Fitting a nanobody to an AsnC/Lrp ligand binding domain

A site that mixes acidic, aromatic and aliphatic side chains across helix, strand and loop poses an awkward problem: a binder must cover the greasy parts while compensating the polar groups it strips of water. Here that site belongs to an alphaproteobacterial transcription regulator containing an AsnC/Lrp ligand binding domain. All structures and outcomes are computed predictions, untested by experiment.

Target sequence: MRRLFVQIKCKLGLWRGIANEIAIKELHSEIYSNNGEYDIVTKTYLENFNEAPNLVSKMMSNIEGIEKTSTMFAFDPF

Starting nanobody, numbered sequentially rather than by an antibody scheme: DVQLQASGGGSVQAGGSLRLSCVASQNIISRASFGWYRQVPGSQRERVALIGGDRIIYAGSVEGRFTISRDNAKNSIYLQMNNLKPEDSAVYYCRALLFPVYWGQGTQVTVSS

Predicted complex (target, then binder):
């Protein structure tokens, strides 16, 4: 099982609405508010690495106000 | 592949109790979030309860009557349903919040007055 983290930067004032839109899709395993460069962080357990583009595409689809995203894998926990 | 098997449905009179179980084929119960959902014919599937990390969420219609729990040693998620009402009659599904999305098998709950 692979771990994918997606950090999301939202337009000013929109992060709560965007977080709710992402939360309703339930494509993530965990979702957090963040302080700093990004506003939202999602964690998703993926069955396969090849699913990452499809996940990100579906998670972000039809959501207005997203400025940028940053995606990374974590392979093993400490 | 993660496989989910839901069980524990049945018929019960109003005021009764049932316990639903959902068993995962892999050791993911401690790492992923899980939810119970229900559906009556002609309606959309409704989330009943969600458990993930240290957070538990219930639908307002079941809060105080239903309890979701996990047992990491048995790779299992449970839904204890107390004080059942006829409006709780539905097919209940369990789901792991991972990608791709998989639904557990549904189990019928029927509550008679």
């Amino acid at each position: 099982m692979r771990r994918l983290f997606v950090q999301i930067k939202c337009k000013l004032g929109l992060w709560r609405g965007i977080a709710n839109e992402i939360a309703i899709k339930e494509l993530h395993s965990e979702i957090y508010s963040n302080n700093g460069e990004y506003d939202i962080v999602t964690k998703t357990y993926l069955e396969n690495f090849n699913e990452a583009p499809n996940l990100v595409s579906k998670m972000m689809s039809n959501i207005e106000g997203i400025e940028k995203t940053s995606t990374m894998f974590a392979f093993d926990p400490f | 592949d993660v496989q989910l098997q839901a069980s524990g449905g049945g018929s019960v009179q109003a005021g009764g109790s049932l316990r639903l179980s959902c068993v995962a084929s892999q050791n993911i119960i401690s790492r992923a979030s899980f939810g119970w959902y229900r559906q009556v014919p002609g309606s959309q599937r409704e989330r009943v309860a969600l458990i993930g990390g240290d957070r538990i969420i219930y639908a307002g219609s079941v809060e105080g009557r239903f309890t979701i729990s996990r047992d990491n040693a048995k790779n299992s998620i449970y839904l204890q349903m107390n004080n059942l009402k006829p409006e709780d009659s539905a097919v209940y599904y369990c789901r792991a919040l991972l990608f791709p999305v998989y639904w557990g098998q549904g189990t019928q709950v029927t509550v008679s007055s």

Initially, the binder's CDR3 lays Phe99 against target Leu27, Leu46 and Leu55, among others, and pairs its backbone with target Tyr45 and Glu47. Binder Tyr37, Arg47 and Arg95 surround target Glu26.

Changing binder Arg31 to Lys and Pro100 to Glu is predicted to make it bind worse. Arg31, in CDR1, originally rests on target Tyr45, and Pro100, in CDR3, on target Glu47 and Glu51. The mutant cannot be placed reliably, but a carboxylate beside two glutamates is a plausible liability.

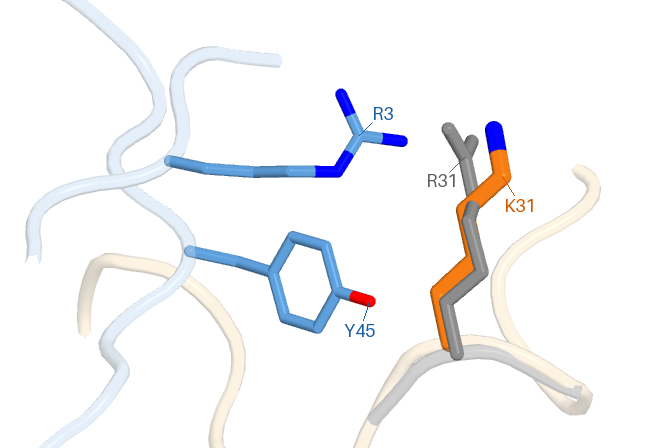
Binder Arg31 to Lys on the earlier pose, with the old side chain gray, the new one orange, and target Arg3 and Tyr45 blue. These views use one predicted model apiece and draw its polar contacts as dashes; some don't hold up in repeat predictions, and the text doesn't count them.

Bearing Leu97 to Phe and Pro100 to Leu, the binder is expected to bind less strongly than the start. Leu97 normally makes a backbone hydrogen bond to target Ser29. No dependable arrangement emerges, so either added bulk or loss of the proline's rigidity could be unsettling CDR3.

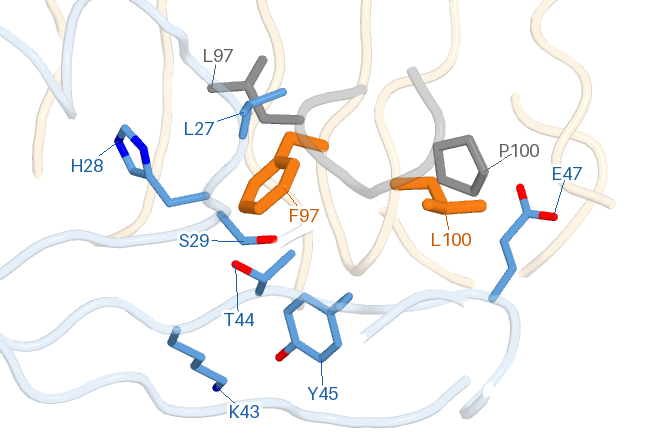
Binder Leu97 to Phe and Pro100 to Leu on the earlier pose, with target Ser29, Tyr45 and Glu47.

Binder Ile28 to Gly with Ser33 to Asp is roughly neutral for predicted binding. Gly28 gives up a marginal contact with target Met1, and Asp33 loses serine's hydrogen bond to the target Ser29 backbone. Binder Tyr37 and Arg47 lose their bonds to target Glu26, while binder Arg55 gains a salt bridge to target Glu30, perhaps compensating. The start remains the running best.

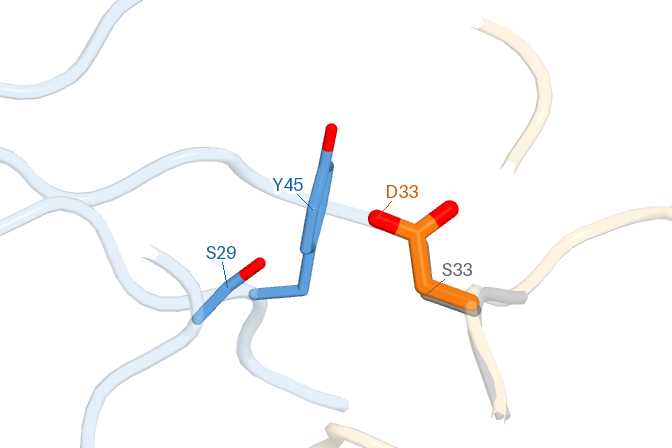
Binder Ser33 to Asp, with the old binder laid onto the new pose, beside target Ser29 and Tyr45.

Substituting binder Arg31 to Val, Phe99 to His and Val101 to Phe makes predicted binding worse. Val101 only grazes target Leu27, whereas Phe99 covers several target leucines. The mutant's placement is uncertain, but I suspect the smaller, more polar histidine suits that patch poorly.

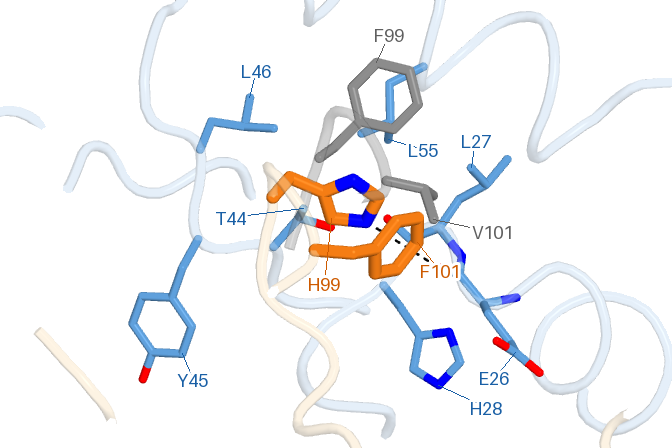
Binder Phe99 to His and Val101 to Phe, with target Leu27, Leu46 and Leu55.

With Arg31 to Asn, Leu97 to Ser and Leu98 to Glu, the binder is modelled as binding less strongly. Leu98 had rested against target Met1 and Tyr45. The new contacts are unresolved, though making adjacent leucines polar probably removes useful hydrophobic surface.

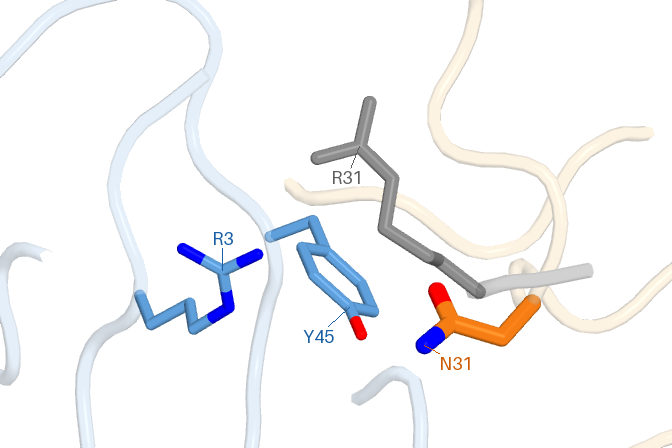
Binder Arg31 to Asn on the earlier pose, with target Arg3 and Tyr45.

Binder Arg31 to Lys with Pro100 to Gly is computed to destabilize binding. Lysine retains the positive charge that lay near target Arg3, while glycine removes the ring that met target Glu47 and may loosen CDR3. No convincing complex forms to distinguish these effects.

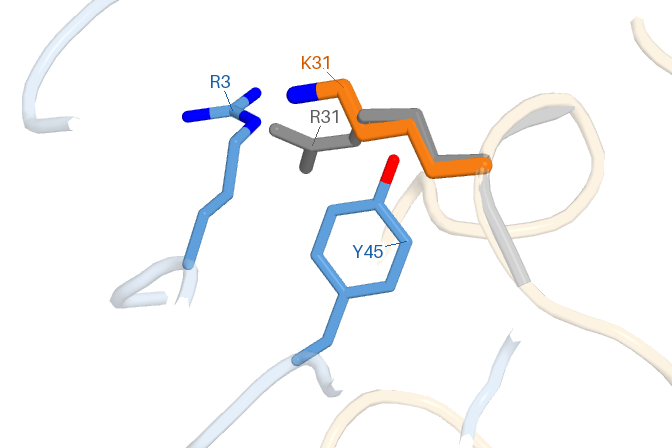
Binder Arg31 to Lys overlaid on the earlier pose, beside target Arg3 and Tyr45.

Changing binder Ile28 to Met, Arg31 to Ala and Leu97 to Phe is predicted to make it bind better. Met28 packs against target Met1, which isoleucine only brushed. Ala31 keeps the packing and backbone hydrogen bond to target Tyr45 while shedding the charge near target Arg3. Phe97 now leans on target Ser29, although the hydrogen bonds to that residue from binder positions 97 and 33 disappear. Better packing and less repulsion may outweigh those losses. All three substitutions enter the running best.

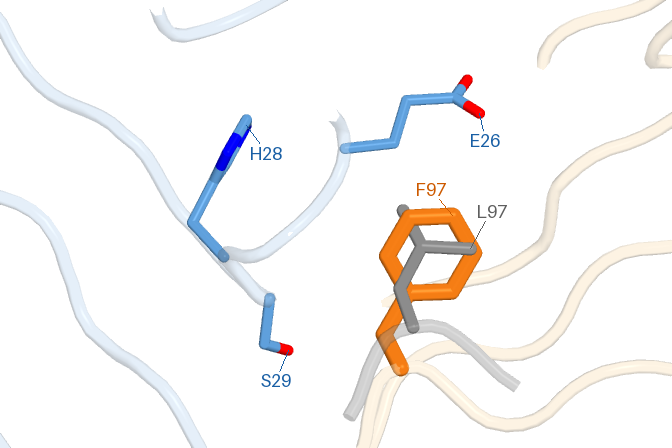
Binder Leu97 to Phe, with target Glu26, His28 and Ser29.

Bearing Arg55 to Tyr and Phe97 to Leu, that binder is expected to bind far more strongly. In CDR2, Arg55 had no steady partner, whereas Tyr55 hydrogen bonds to target His28 and packs against target Ile31, a pairing suited to a polar aromatic. Leu97 lies against target Glu26 and His28 and recovers its backbone bond to target Ser29.

The pose also shifts. Binder Ser33 pairs backbones with target Ser29, and binder Arg47 reaches the target Ile24 backbone, while binder Ala31 and Arg95 lose hydrogen bonds to target Tyr45 and Glu26, respectively. Neither substitution can take sole credit, and both carry forward in the new running best.

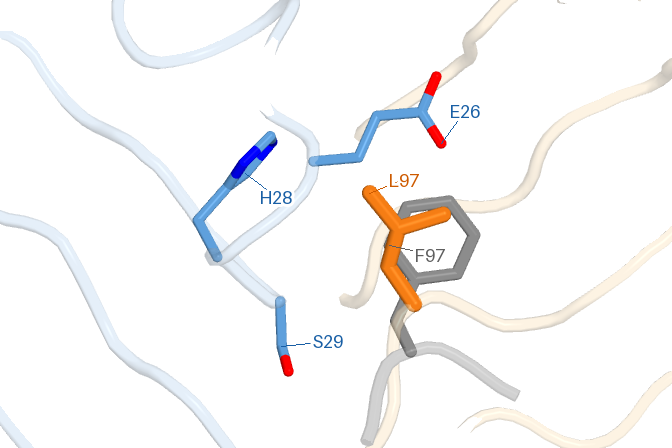
Binder Phe97 to Leu, with target Glu26, His28 and Ser29.

Binder Ile29 to Met with Pro100 to Lys is strongly destabilizing for predicted binding. In the running best these positions touch target Tyr45 and Glu47, respectively. Lysine might seem a natural partner for glutamate, yet the mutant finds no reliable pose, suggesting that shape may matter more here than charge.

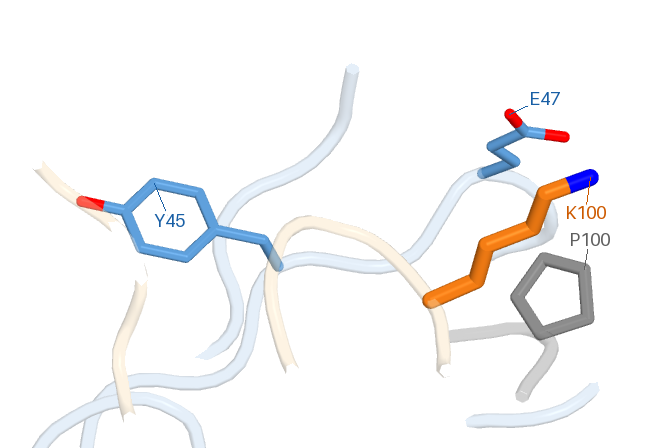
Binder Pro100 to Lys on the earlier pose, with target Tyr45 and Glu47.

Substituting binder Ile29 to Ala and Leu97 to Val makes modelled binding far worse. The resulting geometry is uncertain, but both side chains are shorter, so Ala29 may fall short of target Tyr45, and Val97 of target Glu26 and His28.

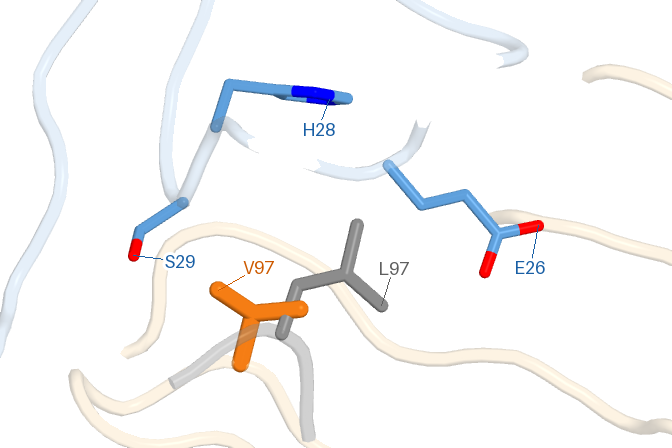
Binder Leu97 to Val on the earlier pose, with target Glu26, His28 and Ser29.

Carrying Leu50 to Met and Arg95 to Thr, the binder is predicted to bind far less strongly. Both original residues engage target Glu26, Leu50 by packing and Arg95 through a salt bridge. Short, neutral threonine cannot replace that bridge, which may explain why the mutant has no settled position.

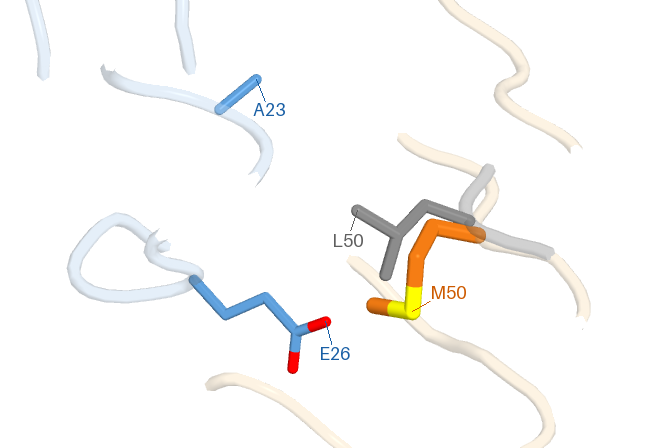
Binder Leu50 to Met on the earlier pose, with target Ala23 and Glu26.

Binder Leu97 to Val with Phe99 to Gln is computed to destabilize binding severely. Phe99 had covered target Leu27, Thr44, Leu46 and Leu55. The new contacts cannot be trusted, but although glutamine could keep the backbone bonds, its amide is probably a poor substitute for the ring among leucines.

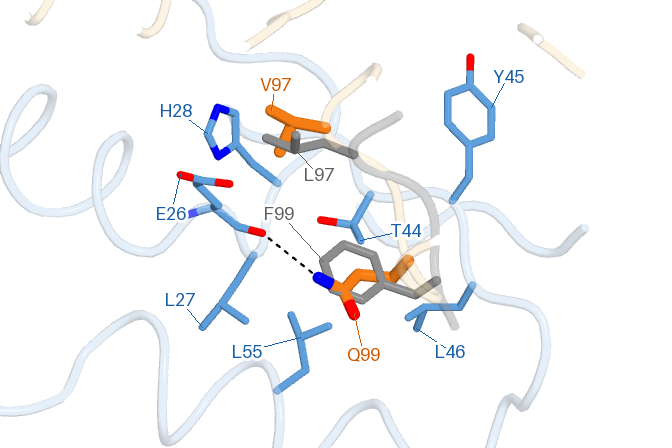
Binder Phe99 to Gln and Leu97 to Val, with target Glu26, Leu27, Leu46 and Leu55.

Changing binder Phe99 to Lys and Pro100 to Asp is expected to make it bind far worse. No clear docking results. Keeping the previous one would presumably put a positive charge among the target's leucines and a negative one beside its Glu47.

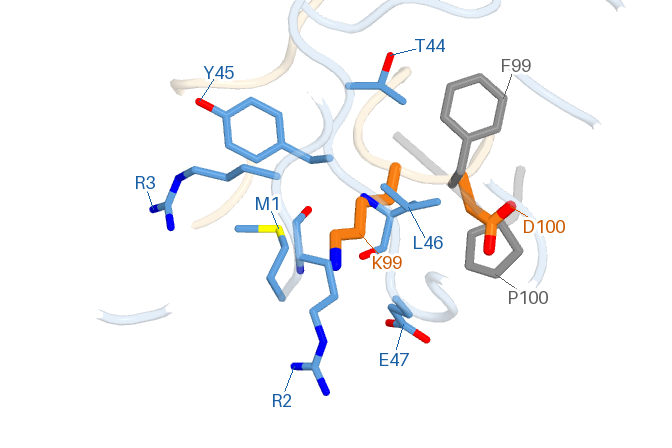
Binder Phe99 to Lys and Pro100 to Asp on the earlier pose, with target Tyr45, Leu46 and Glu47.

With Leu50 to Lys and Pro100 to Lys, the binder is modelled as binding much less strongly. The original residues lie against target Glu26 and Glu47, yet offering lysines yields no credible complex. Glutamate has a hydrocarbon stem too, and compact nonpolar neighbours may fit these spots better.

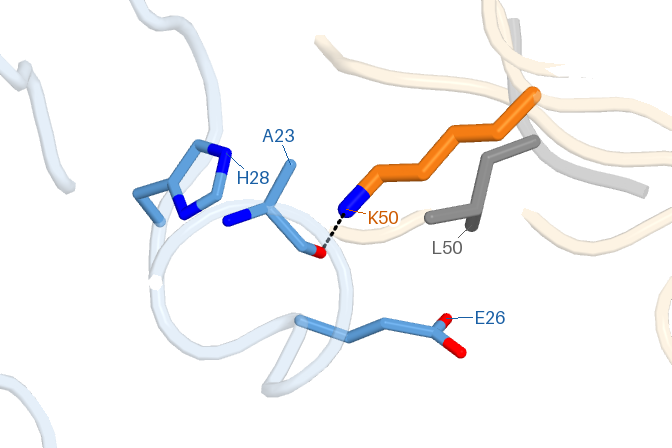
Binder Leu50 to Lys, with target Ala23, Glu26 and His28.

Together, binder Ile29 to Val, Ala31 to Phe and Ile57 to Leu greatly destabilize predicted binding. Beforehand, Ile29 meets target Tyr45, Ala31 meets target Glu30, and Ile57 skims the target helix around Ile24. Lost reach at 29 or rigid bulk at 31 could contribute, but without a reliable pose the cause stays open.

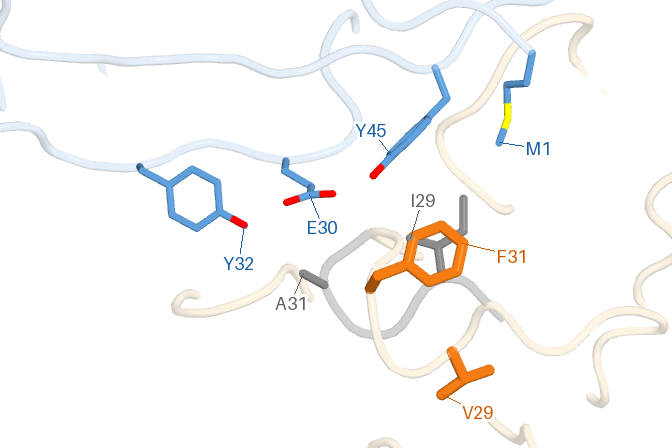
Binder Ala31 to Phe and Ile29 to Val on the earlier pose, with target Glu30, Tyr32 and Tyr45.

Substituting binder Ile29 to Val, Ala31 to Lys and Pro100 to Gly makes computed binding far worse. Lysine could complement target Glu30, but trimming the side chains that meet target Tyr45 and Glu47 may overwhelm any benefit. The placement is too doubtful to tell.

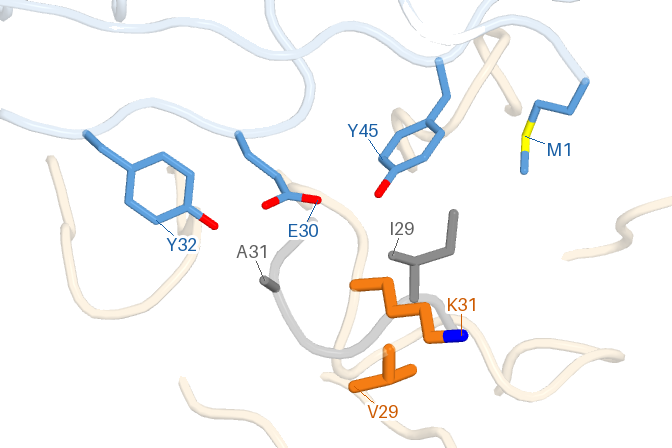
Binder Ala31 to Lys and Ile29 to Val on the earlier pose, with target Glu30, Tyr32 and Tyr45.

Bearing Ala31 to Arg and Ala32 to Leu, the binder is predicted to bind more strongly. Arg31 keeps the contact with target Glu30 and adds packing and a hydrogen bond to target Tyr32. Leu32 settles against target Ser29 and Tyr45, where alanine made only glancing contact with the target. Arginine at 31 originally sat near target Arg3, so the shifted pose seems to offer it friendlier surroundings. Both substitutions are kept.

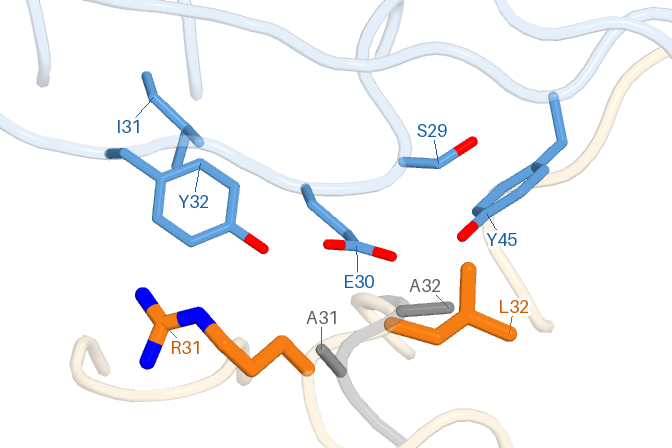
Binder Ala31 to Arg and Ala32 to Leu, with target Ser29, Glu30, Tyr32 and Tyr45.

This mutant is the best design overall: DVQLQASGGGSVQAGGSLRLSCVASQNMISRLSFGWYRQVPGSQRERVALIGGDYIIYAGSVEGRFTISRDNAKNSIYLQMNNLKPEDSAVYYCRALLFPVYWGQGTQVTVSS

It differs from the start by Ile28 to Met, Ala32 to Leu and Arg55 to Tyr, and has far better predicted binding and a confidently modelled interface, though Met28 no longer makes a clear contact.

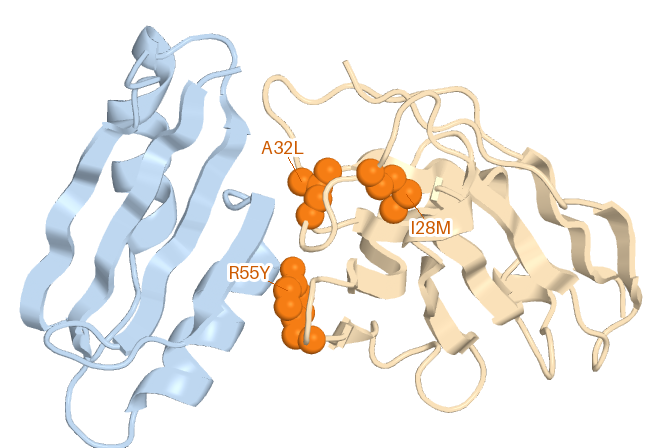
The final complex, with the target pale blue, the binder pale orange, and side chains that differ from the start as orange spheres.

The predictions favor a binder with a hydrophobic CDR3: Leu97, Leu98, Phe99 on the target's leucines, and Pro100 against target Glu47. They favor surrounding target Glu26 with binder Tyr37, Arg47, Leu50 and Arg95, and pairing backbones through binder Ser33 and Phe99. Around that core, aliphatic residues at binder 29 and 32 cover target Tyr45, binder Arg31 reaches target Tyr32, and binder Tyr55 meets target His28 and Ile31. Although no substitution is tested alone, the predictions argue against polar replacements for binder Phe99, shortening Ile29, giving up Pro100 or Arg95, and adding lysine merely because a target glutamate is nearby.